Mutations in an Antibody Fv against a DUF2247 Family Protein from *Listeria*

The target is a DUF2247 family protein from *Listeria*, of which the sequence shown may be a single domain. Target sequence: MFRLLDLVAESGENDLKSYYRWRWVLVNDLLNSIMDKGYVDALLEISEFWLDLKSPVDMPFQFQGVENQLTPQEFYTEEYLSKVVLSHKNWLAAEKERVR

The binder is an antibody Fv, its VH and VL each numbered sequentially from the first residue shown. Starting sequence: VH: QVQLQQPGAELVKPGASVKVSCKASGYKSTTYQIYWVKQRPGQGLEWIGRIYHQDGETNYNQKFKGKATLTVDKSSSTAYMQLSSLTSEDSAVYYCAIAGWPSQWAMHYWGQGTSVTVSS VL: DIVMTQSQKFMSTSVGDRVSVTCKASQNVLMFVAWYQQKPGQSPKALIYSASSRASGVPDRFTGSGSGTDFTLTISNVQSEDLAEYFCQQGWSEPQTFGAGTKLELK

Predicted starting complex, target first:
């Protein structure tokens, strides 16, 4: 989402530690924002989030068809969303220790 | 600049096989799909199948199972489609295409096509 | 297999006109439709992906719209170089499938 990128860019924060703490908060907020959405909209929002953050190498996410062989039909499912949400929750736990 | 280089034409006899190459250059990623598409005059476009460049995994349109075989040579960035047991129904232009950024399912870059003619 | 139907095989137009090419999917393909332009003797060229996203280098006069089963490619201010055949394609599931094409001809 362009707004998320704008907020990060306009913060004036050059400290890498502060950047990763904000990223942690943004990912946590992302997981909350998708709770009420259908699985297609949720996966699209997650995809847009990581694209807006320039697809960092440490993201807990693979885009549809990138380093996987899923068609859109296989990717945009309730089952796949559950796997993605779990990966993000595990990532948040590990990342919290890193940015404490 | 991304380019897909295919041979322009192949003249082959019924019953034979032909192997069409598709050499990719200028693409910055190794995580892309190579798609193959058949076009006969007046018959539109038919999806033959795809191959994942990195590991060689394939998926075929059922219509082309047994007819087409897709392979990749990662060291030369070249994909191949072999058509077997050729008949006049196989005379067509065959395209390779890359699906990659900004989407992994749409064919953003196309080769110039290989015209395969099956005649005695 | 998902059938993509382009109901008009030919469309006549004049330079400067606005034309709309339609495509209907036999089942819900969400926004996973692309549009291609093909001129005689040339390979297809990507115009639109994800129903409405313009491919790199494609002029603003090409716009895509729709979702679900009904999709439209609109060409505003038609130019002579736009006289070509246009194909829709779904990428939702495999095998991927194409419409039969719509040829845009000069009136």
């Amino acid at each position: 989402m362009f707004r998320l990128l704008d907020l990060v860019a306009e913060s004036g924060e050059n400290d890498l530690k502060s950047y990763y703490r904000w990223r942690w908060v943004l990912v946590n907020d992302l997981l909350n924002s998708i709770m009420d959405k259908g699985y297609v909209d949720a996966l699209l929002e997650i995809s847009e989030f990581w694209l807006d953050l320039k697809s960092p190498v440490d993201m807990p996410f693979q885009f549809q068809g990138v380093e996987n062989q899923l068609t859109p039909q296989e990717f945009y499912t309730e089952e796949y969303l559950s796997k993605v949400v779990l990966s993000h929750k595990n990532w948040l736990a590990a990342e919290k220790e890193r940015v404490r | 600049q991304v380019q897909l280089q295919q041979p322009g034409a192949e003249l082959v006899k019924p019953g034979a096989s032909v192997k069409v190459s598709c050499k990719a250059s200028g693409y910055k990623s190794t995580t892309y799909q190579i798609y193959w598409v058949k076009q006969r005059p007046g018959q539109g476009l038919e999806w033959i199948g795809r191959i994942y460049h990195q590991d060689g995994e394939t998926n075929y349109n059922q219509k082309f199972k047994g007819k087409a075989t897709l392979t990749v040579d990662k060291s030369s960035s070249t994909a191949y489609m072999q058509l077997s047991s050729l008949t006049s129904e196989d005379s067509a232009v065959y395209y390779c295409a890359i699906a990659g950024w900004p989407s992994q399912w749409a064919m953003h870059y196309w080769g110039q096509g290989t015209s395969v003619t099956v005649s005695s | 297999d998902i059938v993509m139907t382009q109901s008009q095989k030919f469309m006549s137009t004049s330079v400067g006109d606005r034309v709309s090419v339609t495509c209907k999917a036999s089942q819900n393909v969400l926004m996973f439709v692309a549009w291609y332009q093909q001129k005689p003797g040339q390979s297809p060229k990507a115009l639109i992906y994800s129903a409405s996203s313009r491919a790199s280098g494609v002029p603003d006069r090409f716009t895509g719209s729709g979702s679900g089963t009904d999709f439209t490619l609109t060409i505003s201010n038609v130019q002579s170089e736009d006289l070509a055949e246009y194909f829709c394609q779904q990428g939702w599931s495999e095998p991927q499938t194409f419409g039969a094409g719509t040829k845009l001809e000069l009136k």

The structures and binding effects reported here are all computed, and however plausible they look, none has been measured.

1. The first mutant is made from the starting Fv, which serves as the first working design, and carries E94->L in VL. As a result of E94->L, predicted affinity toward the target is lost, and the working design stays as it was. E94 sits in CDR-L3 and packs on the target's loop residue T71. L94 packs there too, but Y52 in VH loses its H-bond to the backbone of the target's E67. A plausible reason is that leucine gives up the charge and polarity of glutamate beside a threonine that is itself polar.

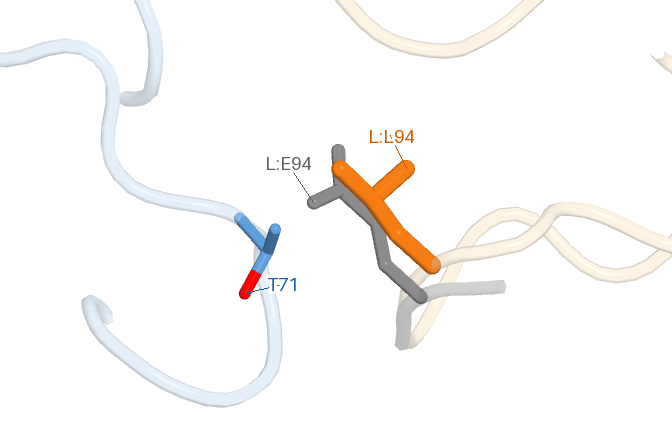
Close-up of VL E94->L near target residue T71, with the old side chain in gray, the new one in orange and the target in blue. Each close-up shows one of several predicted models, with close polar atoms joined by dashes; the discussion ignores those that don't recur across predictions.

2. The second mutant combines G91->L and E94->L, both in CDR-L3 of VL. Together they render the binder far less sticky toward the target, by prediction, and neither is kept. G91 only grazes the target's P72, and L91 does no more. In VH, Q33 gains an H-bond to the backbone of G65, while W105 gains packing on L44 and an H-bond to Q64 but leaves P72. E94->L alone costs less than the pair, so the bulk added at G91 probably does further harm.

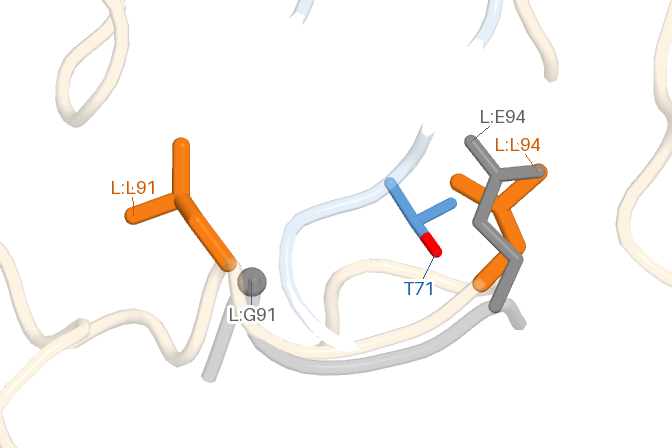
Close-up of VL G91->L and E94->L, with target residue T71 drawn.

3. The third mutant joins W105->L in CDR-H3 of VH to W92->F in CDR-L3 of VL. If the pair is tested, it should come out behind the working design, which therefore does not change. W105 packs on the target's P72, and L105 still does. W92 packs on P72, Q73 and Y76 and shares a backbone-backbone H-bond with Q73; F92 keeps all of this except the packing on Y76. P102 in VH gains contacts with L51 and F63. Both mutations shrink a large aromatic side chain, which may explain the loss, but the pair does not show which one matters.

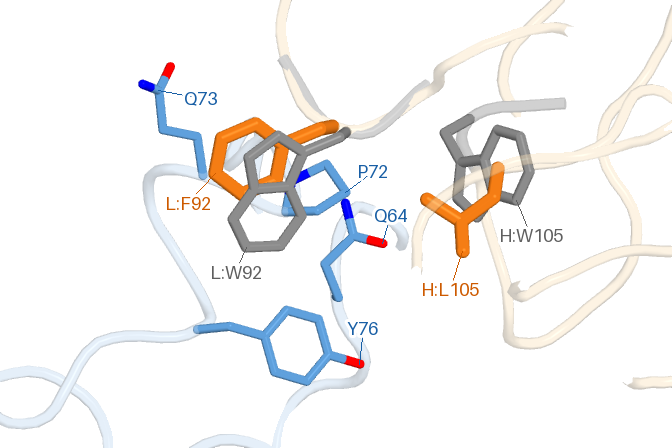
Close-up of VH W105->L and VL W92->F, with target residues Q64, P72, Q73 and Y76.

4. The fourth mutant pairs W101->L in CDR-H3 of VH with W92->F in VL. Note: the pair is expected to strengthen the complex with the target, and both mutations are carried into the working design. W101 packs on L51, a helix residue of the target; L101 packs on L51 and also on F63 in a nearby loop. F92 again gives up Y76 and keeps P72 and Q73. Elsewhere in VH, Q33 gains an H-bond to the backbone of G65, Y52 gains packing on V66, and P102 gains packing on S47. Leucine, being greasy, probably suits the hydrophobic pair L51 and F63, though the gain cannot be divided between the two mutations.

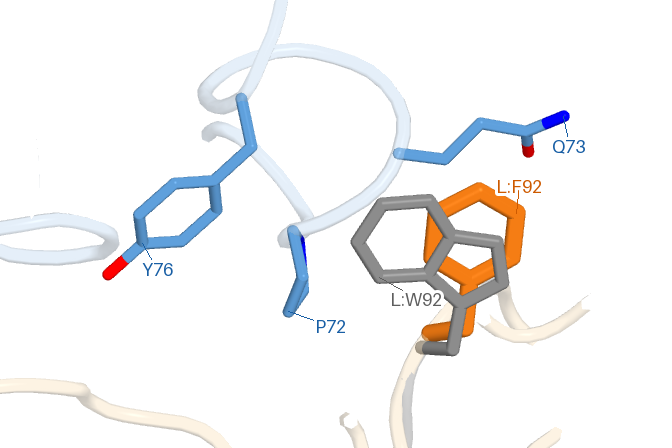
Close-up of VL W92->F from this double mutant, with target residues P72, Q73 and Y76.

5. The fifth mutant returns to CDR-L3 of VL with G91->I. Adding G91->I to the binder should make binding weaker, and the mutation is dropped. I91 touches P72 as lightly as G91 does, so the visible changes lie in VH. Q33 loses its H-bond to the backbone of G65, Y52 loses its own to the backbone of E67, and L101 no longer packs on L51; P102 gains packing on V66. It seems likely that a bulky side chain in place of glycine disturbs the surrounding interface while adding little contact of its own.

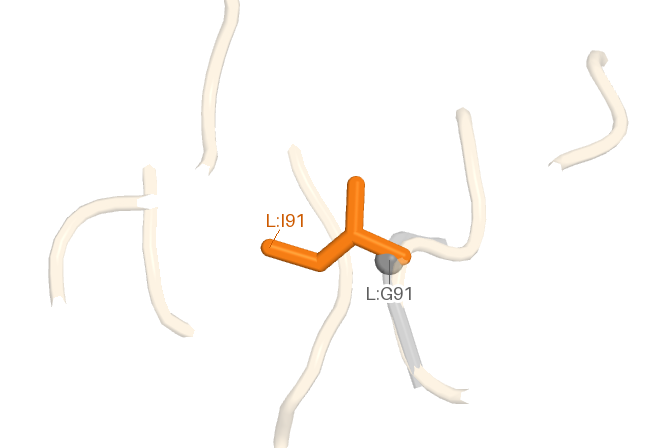
Close-up of VL G91->I, where no target residue is close enough to be drawn.

6. The sixth mutant carries two VH mutations, Q33->H in CDR-H1 and S103->T in CDR-H3. As a result of the pair, predicted affinity decreases, and neither is kept. Q33 makes two H-bonds, one to the backbone of G65 and one to Q69; H33 retains only the first. S103 makes an H-bond to Y76, whereas T103 just brushes Q64 and Y76. Y52 also loses its packing on V66. The missing H-bonds are a reasonable explanation, but the two mutations cannot be separated here.

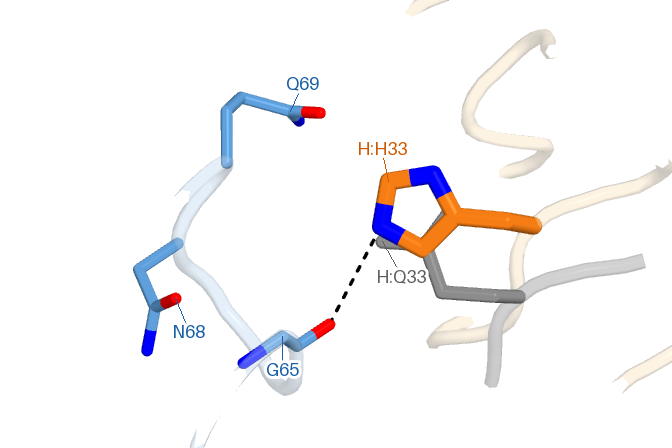
Close-up of VH Q33->H, with target residues G65, N68 and Q69.

7. The seventh mutant places another side chain at the same VL glycine, G91->V. As a result of G91->V, much of the predicted affinity toward the target is lost, and the working design stands. V91 makes the same slight contact with P72 as G91. In VH, Y52 loses its H-bond to the backbone of E67, and L101 loses its packing on both L51 and F63. Valine is smaller than isoleucine, yet it is still much larger than glycine, and that added size is again the likely problem.

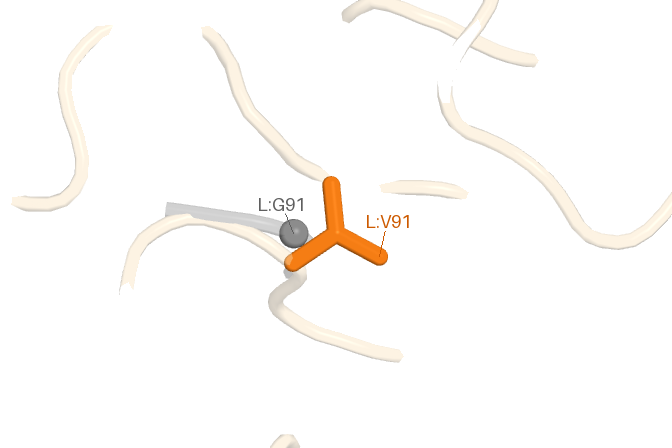
Close-up of VL G91->V, where no target residue is close enough to be drawn.

8. The eighth mutant tests W105->L in VH on its own. W105->L renders the binder much less sticky toward the target, by prediction, and is not carried forward. W105 packs on P72 in the working design. The position of L105 against the target cannot be modelled with confidence, so its contacts are left out of the comparison. The result suggests that P72 needs the broad aromatic surface of tryptophan more than the smaller, merely greasy leucine.

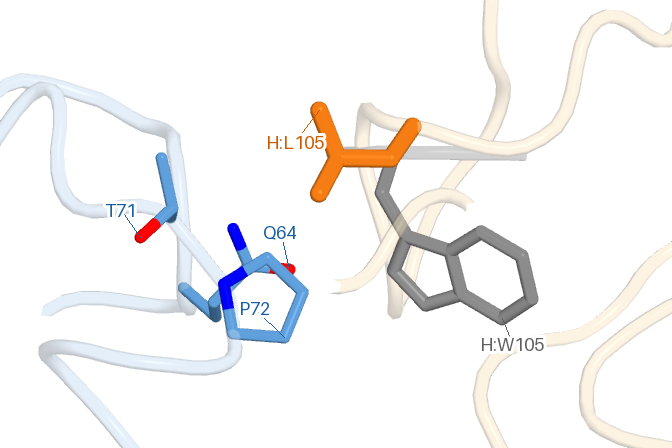
Close-up of VH W105->L, with target residues Q64, T71 and P72.

9. The ninth mutant carries S93->W in CDR-L3 of VL. If S93->W is tested, it should come out far behind the working design, which remains in place. S93 is a small residue that packs on Q73, a helix residue of the target. The model gives no dependable placement for W93, so it offers no new contacts to compare. Tryptophan is far larger than serine, and a likely reason is that the space beside Q73 does not accommodate it.

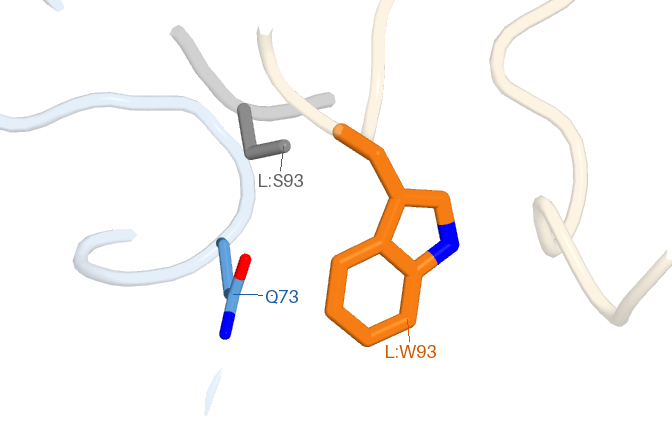
Close-up of VL S93->W, with target residue Q73.

10. The tenth mutant combines Q33->H in VH with Q96->E in CDR-L3 of VL. Note: the pair is expected to weaken the complex with the target severely, and neither mutation is kept. Q33 supplies H-bonds to the backbone of G65 and to Q69, while Q96 has no steady contact with the target. The modelled pose of the mutant is too uncertain for either new residue to be read. Q96->E introduces a negative charge, which may contribute, but the pair leaves the two effects entangled.

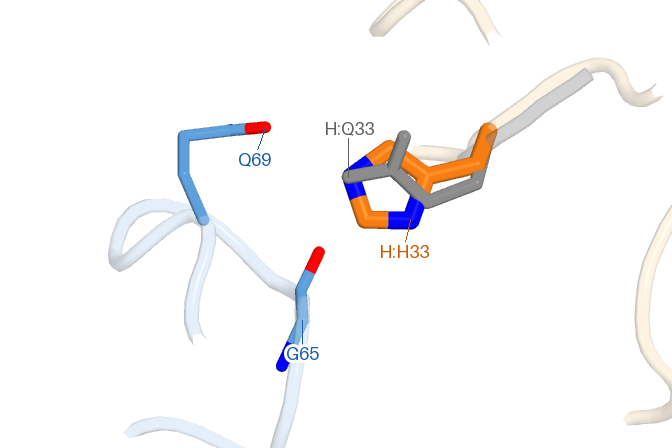
Close-up of VH Q33->H, with the variant laid onto the earlier design's pose and target residues G65 and Q69 drawn.

11. The eleventh mutant carries F92->S in CDR-L3 of VL. Adding F92->S to the binder should make binding much weaker, and the working design keeps its phenylalanine. F92 packs on P72 and Q73 and shares a backbone-backbone H-bond with Q73. S92 cannot be placed reliably, so the fate of these contacts is unknown. Serine is small and polar, and the likeliest cost is the aromatic surface that phenylalanine lays against P72.

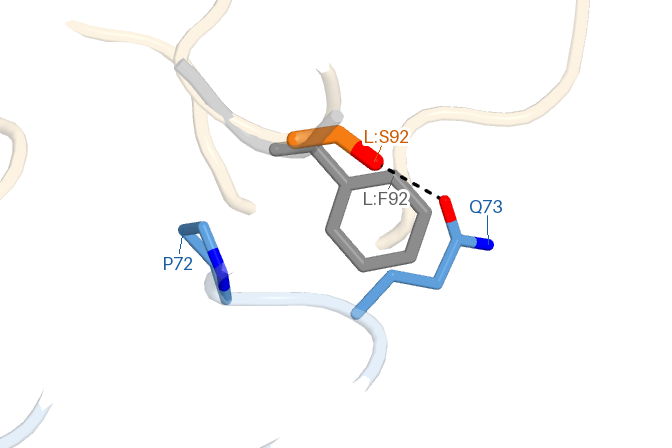
Close-up of VL F92->S, with target residues P72 and Q73.

12. The twelfth mutant comes back to the VL glycine with G91->T. As a result of G91->T, predicted affinity decreases sharply, and the mutation is set aside. T91 grazes P72 just as G91 does. In VH, P102 gains packing on V66 and W105 on Q64, but Q33 loses its H-bond to the backbone of G65, Y52 its H-bond to the backbone of E67, and L101 its packing on L51. Threonine is polar where valine and isoleucine are greasy, so the shared fault appears to be size rather than polarity.

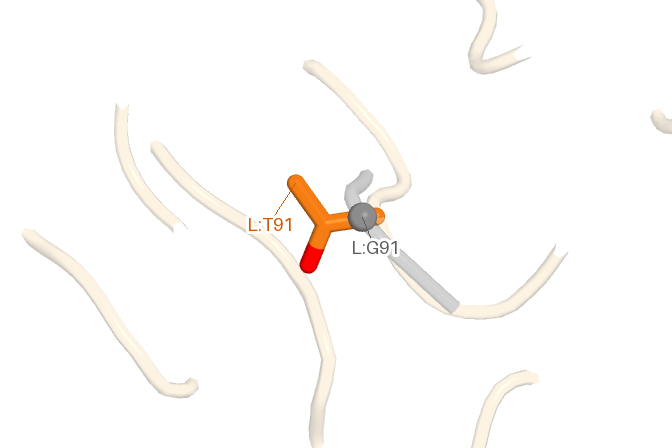
Close-up of VL G91->T, where no target residue is close enough to be drawn.

13. The thirteenth mutant carries T31->K in CDR-H1 of VH. As a result of T31->K, predicted affinity toward the target is gained, and K31 joins the working design. T31 only skims the target's loop residues V66 and E67. K31 packs on both and forms a salt bridge with E67. The likely reason is charge: lysine is positive, E67 is negative, and threonine has no charge to offer.

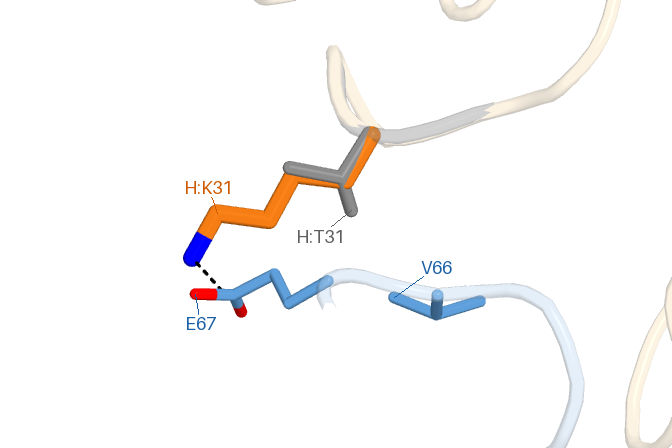
Close-up of VH T31->K, with target residues V66 and E67.

14. The fourteenth mutant carries Q33->H in VH alone. Q33->H renders the binder less sticky toward the target, by prediction, and Q33 stays. H33 keeps the H-bond to the backbone of G65 but loses the one to Q69, and Y52 loses its packing on V66. With no second mutation present, the loss belongs to Q33->H itself, and the missing H-bond to Q69 probably accounts for part of it.

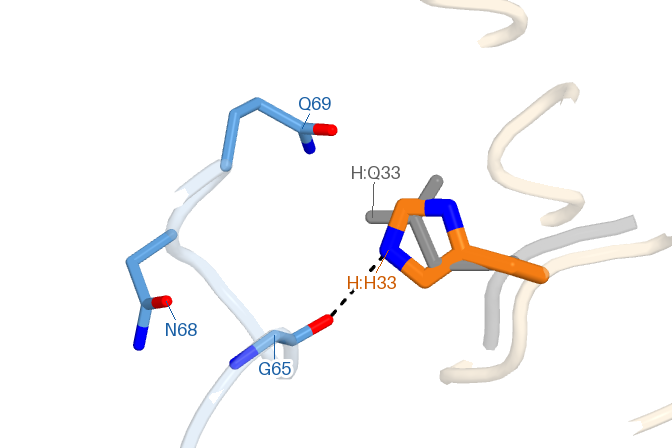
Close-up of VH Q33->H, with target residues G65, N68 and Q69.

15. The fifteenth mutant carries M31->I in CDR-L1 of VL. If M31->I is tested, it should come out ahead of the working design, and it is carried forward. M31 packs on V40, a helix residue of the target, and I31 does the same. Both side chains are hydrophobic and suit a valine, but the listed contacts do not explain why isoleucine is preferred.

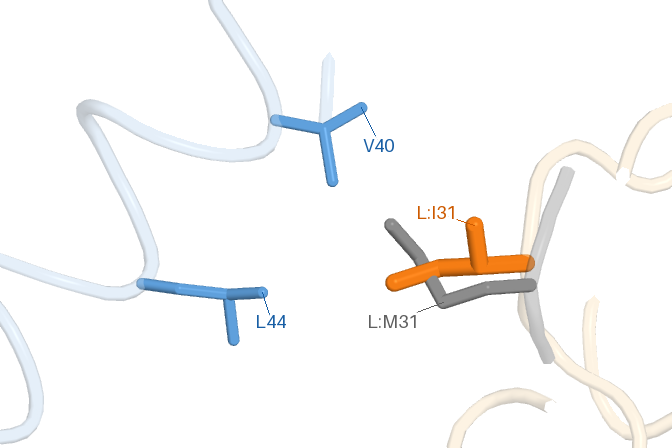
Close-up of VL M31->I, with target residues V40 and L44.

16. The sixteenth mutant carries L30->E in CDR-L1 of VL. Note: L30->E is expected to leave the complex with the target about unchanged, and the working design keeps L30. L30 lightly touches Y39, V40 and Y76. E30 forms an H-bond to Y39 and packs on V40. The new polar contact may be offset by the loss of a greasy side chain near V40.

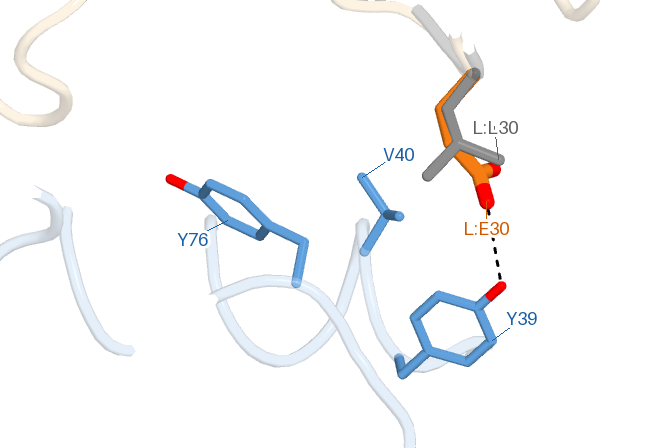
Close-up of VL L30->E, with target residues Y39, V40 and Y76.

17. The seventeenth mutant joins W105->L in VH to L30->E in VL. Adding the pair to the binder should make binding weaker, and neither mutation is kept. E30 again forms its H-bond to Y39 and packs on V40, and L105 packs on P72 as W105 does. Elsewhere in VH, Y52 loses its H-bond to the backbone of E67, and L101 loses its packing on L51 and F63. Since L30->E alone is about neutral, the smaller, non-aromatic L105 is the likelier source of the loss.

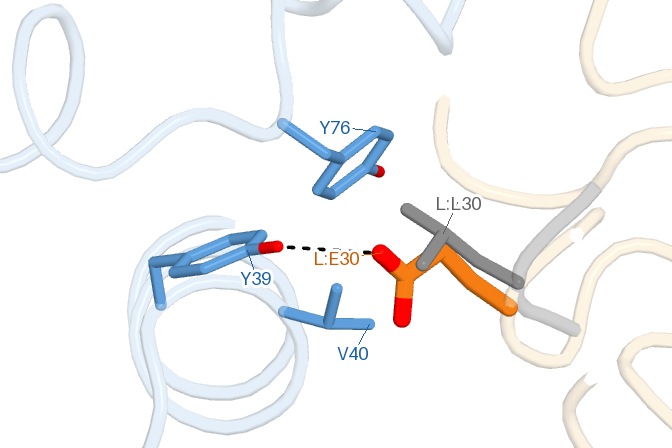
Close-up of VL L30->E from this double mutant, with target residues Y39, V40 and Y76.

18. The eighteenth mutant carries L101->Y in CDR-H3 of VH. As a result of L101->Y, predicted affinity roughly holds, and the working design keeps L101. L101 packs on L51 and F63; Y101 packs on both and on V66 as well. Against this, P102 loses its packing on S47 and S103 its H-bond to Y76. The gains and losses plausibly cancel.

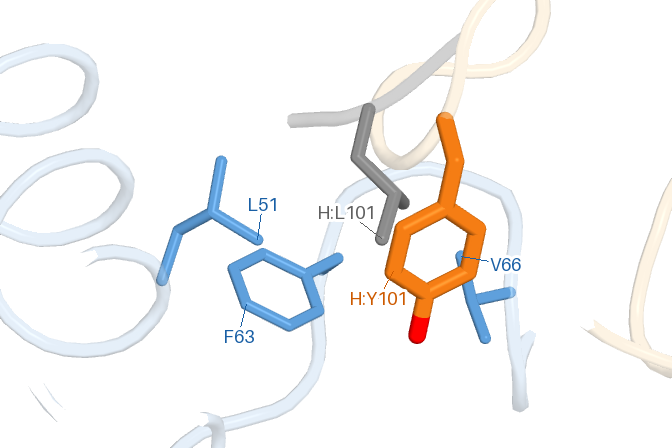
Close-up of VH L101->Y, with target residues L51, F63 and V66.

The best design overall is therefore the mutant that adds M31->I. It carries T31->K and W101->L in VH, with M31->I and W92->F in VL, and is predicted to bind far better than the starting Fv. Final sequence: VH: QVQLQQPGAELVKPGASVKVSCKASGYKSTKYQIYWVKQRPGQGLEWIGRIYHQDGETNYNQKFKGKATLTVDKSSSTAYMQLSSLTSEDSAVYYCAIAGLPSQWAMHYWGQGTSVTVSS VL: DIVMTQSQKFMSTSVGDRVSVTCKASQNVLIFVAWYQQKPGQSPKALIYSASSRASGVPDRFTGSGSGTDFTLTISNVQSEDLAEYFCQQGFSEPQTFGAGTKLELK

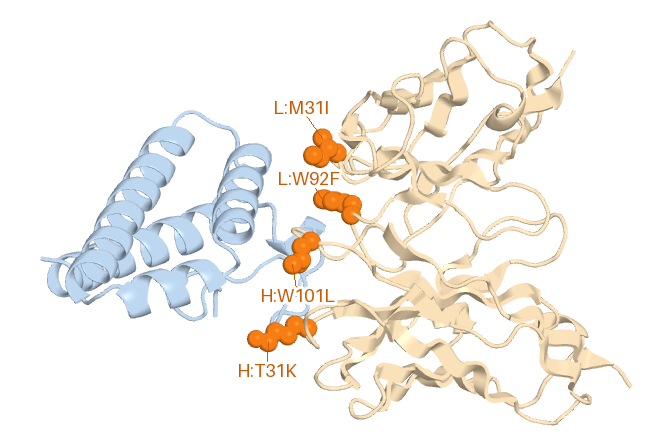
The whole final complex, with the target in pale blue, the binder in pale orange and the side chains that differ from the start as orange spheres.

What this target wants from a binder, so far as the predictions show, is a mix of greasy, aromatic and polar contacts. At its loop around G65 to Q69, they favor a positive side chain at VH position 31, to meet E67, and glutamine at VH position 33, whose H-bond to Q69 histidine does not keep. Y52 in VH is untested, but its H-bond to the backbone of E67 disappears in several weakened mutants.

At P72 the predictions favor aromatic side chains. W105 in VH should stay, since leucine is costly there alone and in both pairs that include it. At VL position 92, phenylalanine serves well and serine does not; whether it betters tryptophan is unsettled, because W92->F is only ever tried with another mutation. Near L51 and F63, VH position 101 accepts leucine or tyrosine about equally.

In VL, a hydrophobic residue at position 31 suits V40, with isoleucine favored over methionine, while position 30 tolerates leucine or glutamate. Glutamate is preferred to leucine at position 94, beside T71. Position 91 is best left as glycine, since leucine, isoleucine, valine and threonine all accompany a loss, although leucine is tried only together with E94->L. The predictions also advise against a bulky tryptophan at position 93, where serine packs on Q73.